# Designing a minibinder against a Bacteroidota L27 domain-containing protein

The target is an L27 domain-containing protein from Bacteroidota, and the sequence shown may be a single domain of it.

Target sequence: MKNLLKLHEAIAVVLLNKPKRTANTEEIAKEINKRGLYKRKDGKPLPAYQIMMRSKLNNGRYAYQFEYLKGDRVKLG

The starting design is a helical minibinder of 89 residues.

Starting sequence: QSLLEILGVDEEEVEDMMAYMQSAVKNGKTAEEAVSFLKDSESHRRLAAAAFEEVKRSSKKSPSKARDLAKKFIKTVDGDPELKALIAQ

Backbone model:
């Protein structure tokens, strides 16, 4: 496995440095890709919808780690 | 070649998708509504639609964890060359 961080950890790393620990999914994806915090198996850039899918749901494995806000914003919970 | 390799997704991404589709089915969304967030990839949209239908079929009674649904879905698709080709086309 090439990634040192899982996706939810990469999201958290980005959010820790944001005002109110909040950013929109596009900003998060852009920073993850720029810093190489998480790489897809095919090497393509991580799309914002994967941030949304990992952070939005209260019924997934990671449900308690994020708060999903209006305008596709994600807050570290 | 596995469907995951063709589409550049891993098992955790499929798990996220199944959890997303469980919520969509619970909220009464149509397949089109459930996959509308995938704007520029028809193959990913077809994968998501197949995931939605699998979740809908499975939700008739026994609630399943998204992890278990993802594993079964991957095996089903990779074991069905026609379905795999349809999704990947």

The target's site includes the helical residues Y49, Q50, M52, M53 and R54, and the loop residues K6, Y38, R40, K41, D42, L57, N59, R61 and Y62. It mixes basic side chains with aromatic and nonpolar ones.

All structures and binding effects described here are computed, not measured. Each step mutates the binder and is compared with the parent, the best design up to that point.

## 1. L7I, E15R, D16Y and M17E

With L7I in helix 1 and E15R, D16Y and M17E in helix 2, the modelled interface deteriorates sharply, and no reliable binding pose emerges. In the parent, E15 and D16 form salt bridges with target R61 and R54, M17 rests on target M53, and the L7 backbone hydrogen-bonds to target R40. Removing acids that face arginines and putting a charge against methionine are both plausible causes.

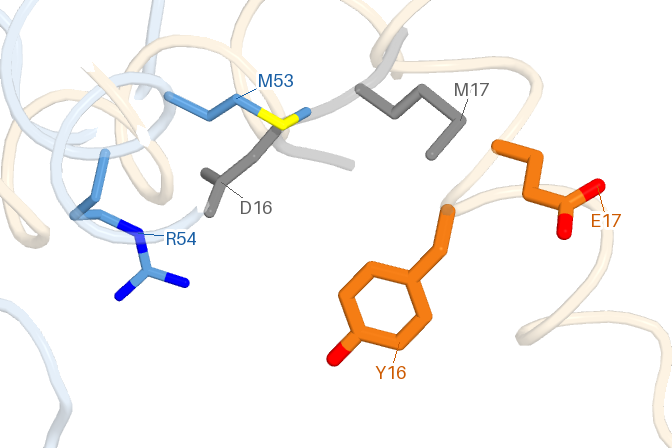
D16Y and M17E near target M53 and R54, with the variant laid onto the parent's pose (old side chains gray, new ones orange, target residues blue). The close-ups each come from a single predicted structure, whose polar contacts are dashed; the text goes by what most predictions agree on, which may be fewer bonds.

## 2. S62G

S62G is predicted to be neutral. Neither serine nor glycine makes lasting contact with the target from this binder loop, which may explain the tolerance. The starting design remains the parent.

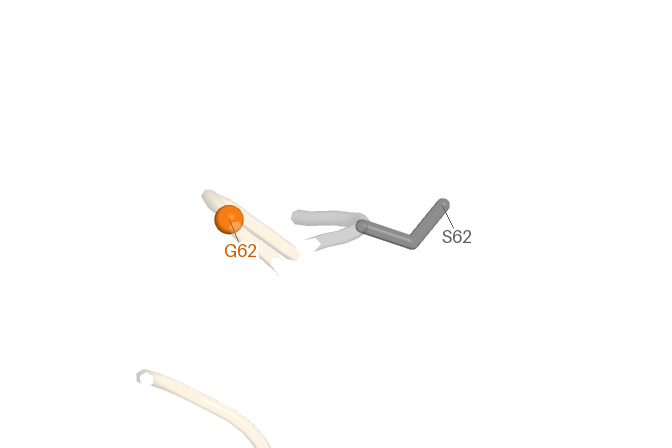
S62G, with no target residue near enough to be drawn.

## 3. M17F

M17F improves the modelled interface and is carried forward. Both side chains lie against target M53, but a rigid aromatic ring probably offers that methionine a better packing surface. Other contacts shift too: binder E5 gains backbone hydrogen bonds to target R40 and Y49, and binder I6 to Y49. Meanwhile binder E13 loses its links to target R40 and Q50, and binder D16 its packing against M53.

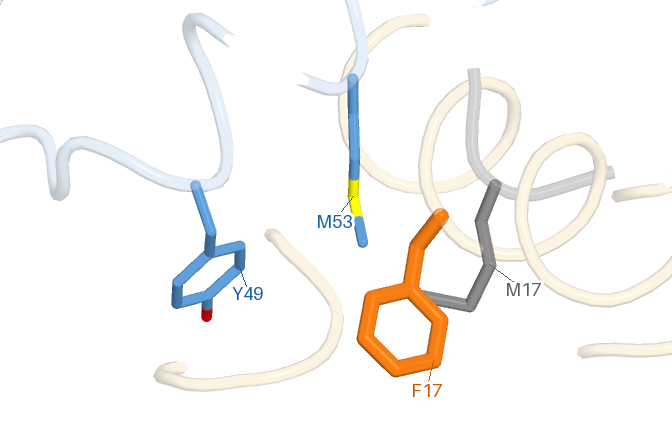
M17F beside target Y49 and M53.

## 4. I6E and F17A

I6E with F17A is predicted to be strongly deleterious, leaving the binder without a dependable placement. Alanine cannot replace the ring that covers target M53. In helix 1, I6 bonds to target Y49 through the backbone, which glutamate could also do, although its charge might disturb the binder's own packing. The two effects cannot be separated.

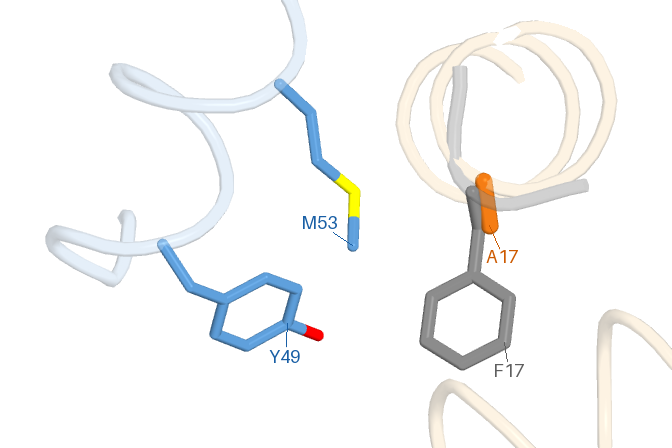
F17A near target Y49 and M53.

## 5. E5A and E13D

By the model, E5A plus E13D makes the binder much less likely to bind, and its position on the target becomes uncertain. The parent's E5 lies against target K44 alongside its backbone bonds to R40 and Y49, while its E13 hydrogen-bonds to target Y38. Shortening either side chain could cost these contacts.

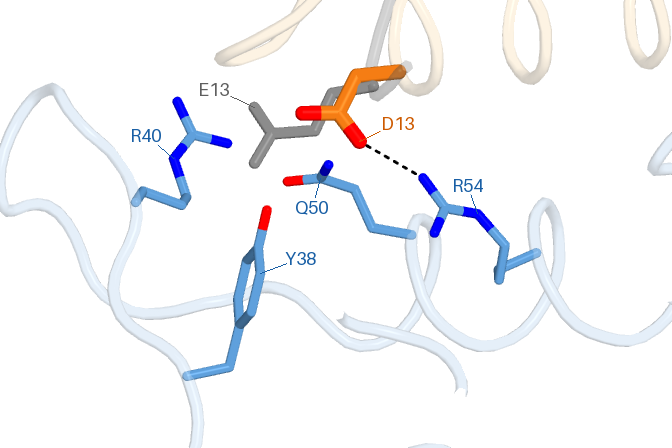
E13D among target Y38, R40, Q50 and R54.

## 6. F17L and S36A

The modelled interface deteriorates with F17L and S36A. Leucine only grazes target M53, and the backbone bonds from binder E5 and I6 disappear, though binder E13 and D16 regain contacts with target Q50 and M53. Position 36, in helix 3, stays off the interface. The lost ring is therefore the likelier cause, suggesting that hydrophobicity alone is insufficient at 17.

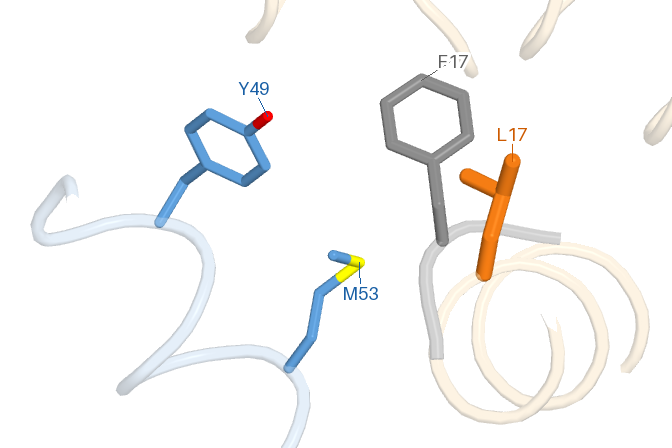
F17L near target Y49 and M53.

## 7. E5D

E5D is predicted to be deleterious. The shorter acid forms a salt bridge with target K41, and binder G8 gains a backbone bond to the same lysine. However, position 5 gives up its contacts with target R40, K44 and Y49, and binder I6, V9 and F37 lose theirs with target Y49, D42 and M52, respectively. The gains apparently fail to cover these losses.

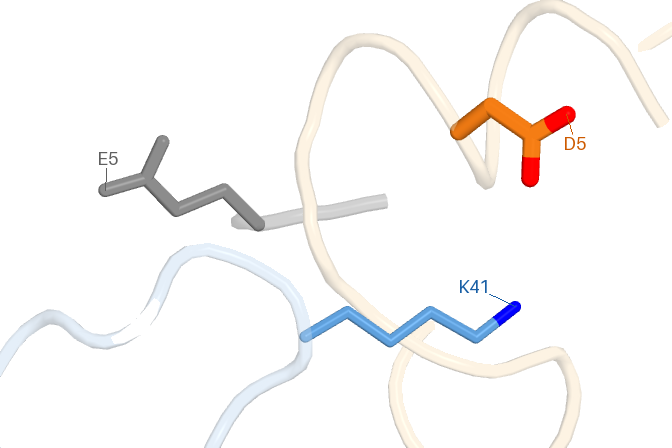
E5D and target K41, with the parent laid onto the new pose.

## 8. E5D, S23E, A66P and L86K

Combining E5D, S23E, A66P and L86K is predicted to be beneficial, and all four enter the parent. D5 again pairs with target K41. P66, in helix 5, nestles against target N59, where alanine made no stable contact. E23 in helix 2 only brushes target L57 and N59, and K86 in helix 6 stays clear. Binder E12 and E13 gain salt bridges with target K6 and R40.

Since E5D alone is unfavorable, the gain presumably depends on its companions. Proline's new contact is a candidate, but its effect is not isolated.

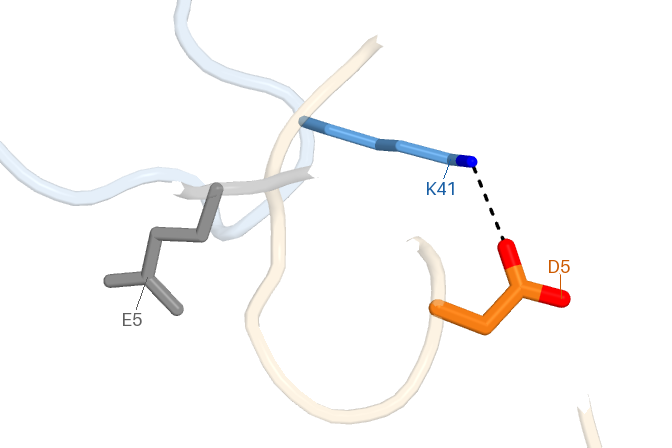
E5D beside target K41, with the previous parent laid onto the new pose.

## 9. V9I, E15D, Y20R and E23Y

V9I, E15D, Y20R and E23Y together leave the design far less likely to bind, with no credible pose in the model. Y20 normally covers target M52, M53 and L57, a nonpolar patch poorly suited to arginine. Aspartate at 15 may also fall short of target R61, which glutamate reaches. Binder V9 and E23 have only glancing contacts to lose.

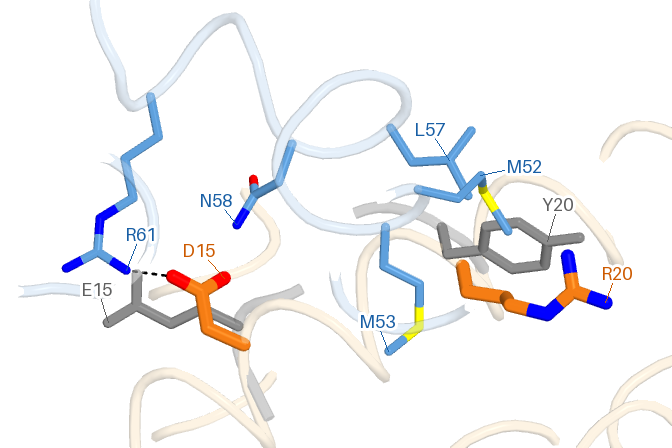
Y20R and E15D near target M52, M53, L57, N58 and R61.

## 10. L4P and P66Y

L4P and P66Y cause a large deterioration in the modelled interface. Y66 trades proline's contact with target N59 for packing against G60 and R61 and a hydrogen bond to the R61 backbone. Binder E12 loses its packing against target Y62, and binder E13 its salt bridge with R40. Position 4 loses only a faint contact with target K41, but proline could distort helix 1.

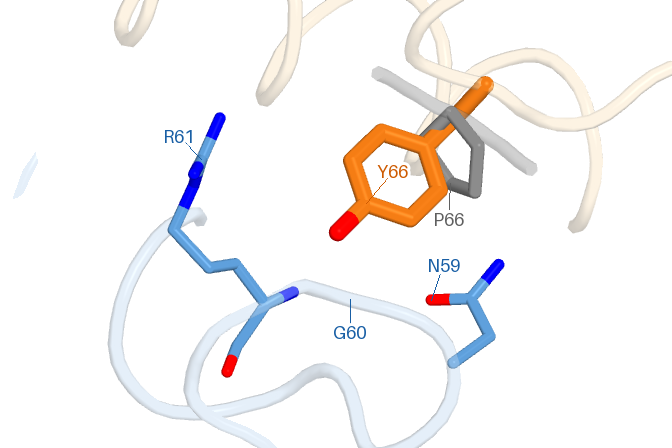
P66Y beside target N59, G60 and R61.

## 11. F17Y and P66N

F17Y with P66N is predicted to be deleterious. Y17 stays on target M53 and hydrogen-bonds to Y49, which phenylalanine touched through packing. N66 likewise replaces packing against target N59 with a hydrogen bond to its backbone. These new bonds may not repay the cost of stripping water from polar groups, though either mutation could be responsible.

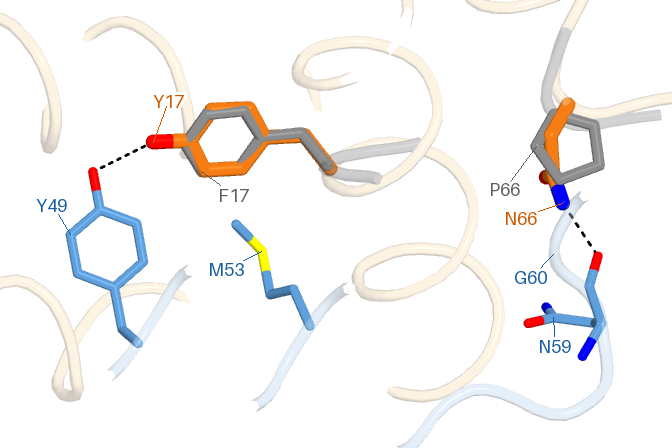
F17Y and P66N near target Y49, M53, N59 and G60.

## 12. L38M and A48G

The model makes the binder more likely to bind with L38M and A48G, and both are kept. Loop residue M38 rests against target Y49, as leucine did, while position 48 in helix 4 remains out of contact. Binder H44, also in helix 4, now meets Y49 through packing and a hydrogen bond, and binder E13 switches from target R40 to Y38. Either mutation might let H44 settle against the tyrosine.

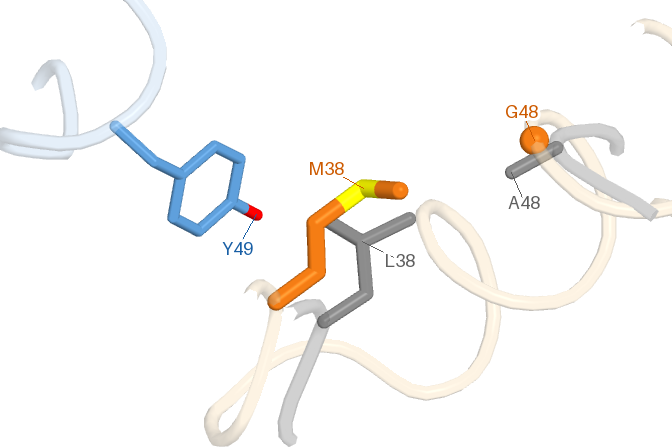
L38M against target Y49.

## 13. I6L and E13A

I6L and E13A improve the modelled interface, giving the next parent. Alanine gives up E13's hydrogen bond to target Y38 and only lightly contacts target Q50 and R54. Position 6 has no persistent contact before or after, but neighboring binder L7 gains a backbone bond to target R40. A small, helix-favoring residue may fit better at 13, although I6L could contribute as well.

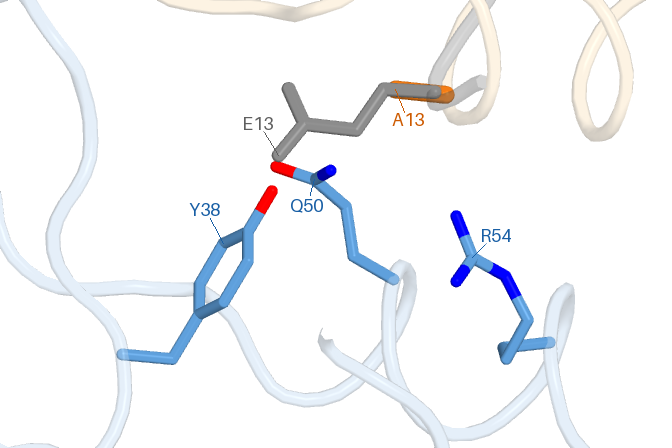
E13A near target Y38, Q50 and R54.

## 14. A13E, E23N, H44A and R67K

A13E, E23N, H44A and R67K are predicted to be highly deleterious as a set. E13 hydrogen-bonds to target Y38 and Q50, and N23 to target N59. A44 still touches target Y49 but lacks histidine's hydrogen bond, and K67, like the arginine it replaces, holds a positive charge near target R61. Losing histidine or restoring glutamate may matter, but the contacts do not explain so large a drop.

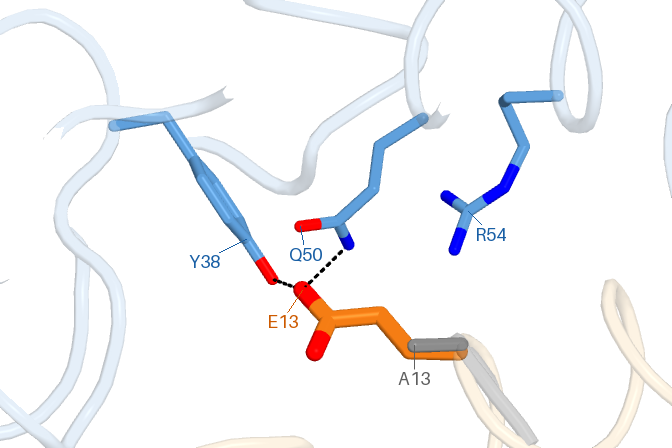
A13E among target Y38, Q50 and R54.

## 15. F17Y

With F17Y alone, the modelled interface deteriorates markedly. The ring still meets target M53, but binder H44 leaves target Y49 and hydrogen-bonds to R40 instead. The only chemical difference is a hydroxyl, which seems to disrupt the arrangement around Y49. This suggests that tyrosine also contributes to the loss in step 11.

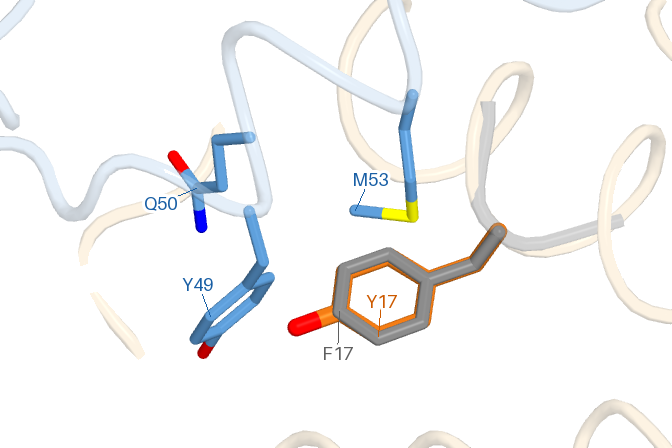
F17Y near target Y49, Q50 and M53.

## 16. E12K, A13K, F17M and M38Q

Predicted binding becomes far less likely with E12K, A13K, F17M and M38Q, and the model finds no convincing pose. The parent's E12, in helix 2, forms salt bridges with target K6, R54 and R61, so lysine there probably meets repulsion. K13 adds further positive charge near R54. F17M undoes the gain of step 3, and M38Q makes a contact with target Y49 more polar.

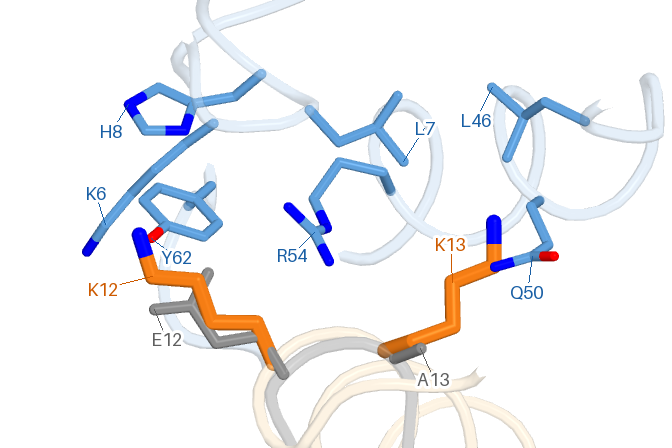
E12K and A13K near target K6, L7, H8, L46, Q50, R54 and Y62, with the variant laid onto the parent's pose.

## 17. E12Q

E12Q by itself is predicted to be severely deleterious. Glutamate bridges target K6, R54 and R61 and hydrogen-bonds to Y62, whereas glutamine merely skims R54. Further along helix 2, binder D16 loses its packing against target M53, and binder A19 and Q22 lose their hydrogen bonds to target N59. Because the two side chains are similar in size, the negative charge appears to anchor this helix.

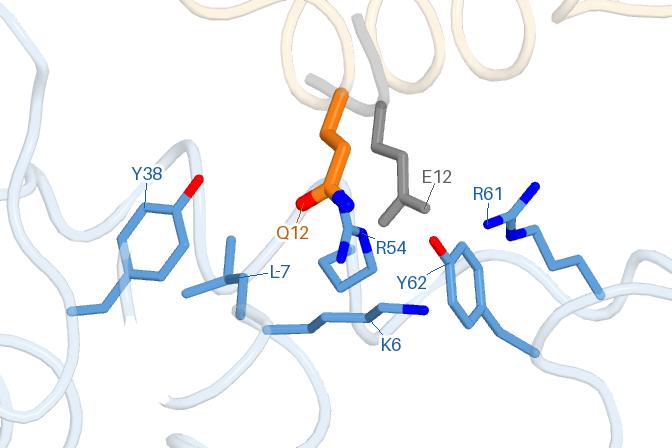
E12Q among target K6, L7, Y38, R54, R61 and Y62.

## The best design

The design from step 13 is the best overall, with a confidently modelled interface and much better predicted binding than the start. It carries E5D, I6L, E13A, M17F, S23E, L38M, A48G, A66P and L86K.

Final sequence: QSLLDLLGVDEEAVEDFMAYMQEAVKNGKTAEEAVSFMKDSESHRRLGAAAFEEVKRSSKKSPSKPRDLAKKFIKTVDGDPELKAKIAQ

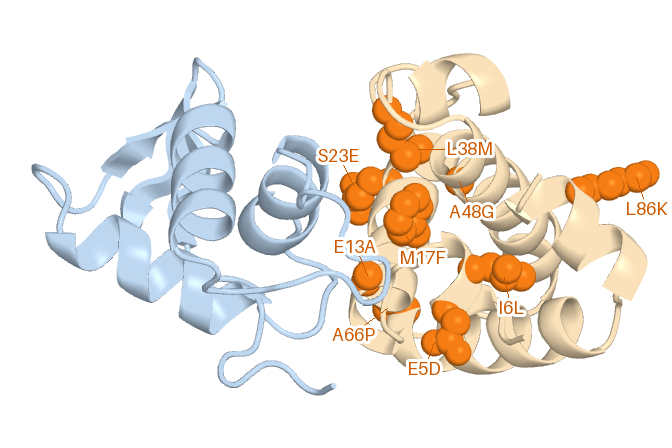
The final complex, with the target in pale blue, the binder in pale orange and side chains that differ from the start as orange spheres.

## What this target wants from a binder

The predictions favor a helix that presents acids to the target's basic residues and aromatic rings to its nonpolar patch. Single mutations give the clearest support to glutamate at binder position 12, facing target K6, R54 and R61, and phenylalanine at 17, against target M53. Binder E15 and D16 extend the charge pairing, while binder Y20 and F37 cover the patch around target M52 and M53. Their individual importance is less certain.

Around target Y49, the favored design places methionine at binder position 38 and histidine at 44. Target N59 takes hydrogen bonds from binder Q22 and the A19 backbone, and binder D5, L7 and D10 engage target K41, R40 and Y38, respectively. Alanine at 13 and proline at 66 are favored only within combinations, and the outcome with aspartate at 5 depends on its companions.

The predictions argue against removing the charge at 12 or adding a hydroxyl at 17. Combinations with small, aliphatic or charged residues at 17, or with new positive charges on the contact face of helix 2, also fare poorly in the model. An added hydrogen bond or salt bridge does not ensure better predicted binding, so it is worth checking which contacts it displaces.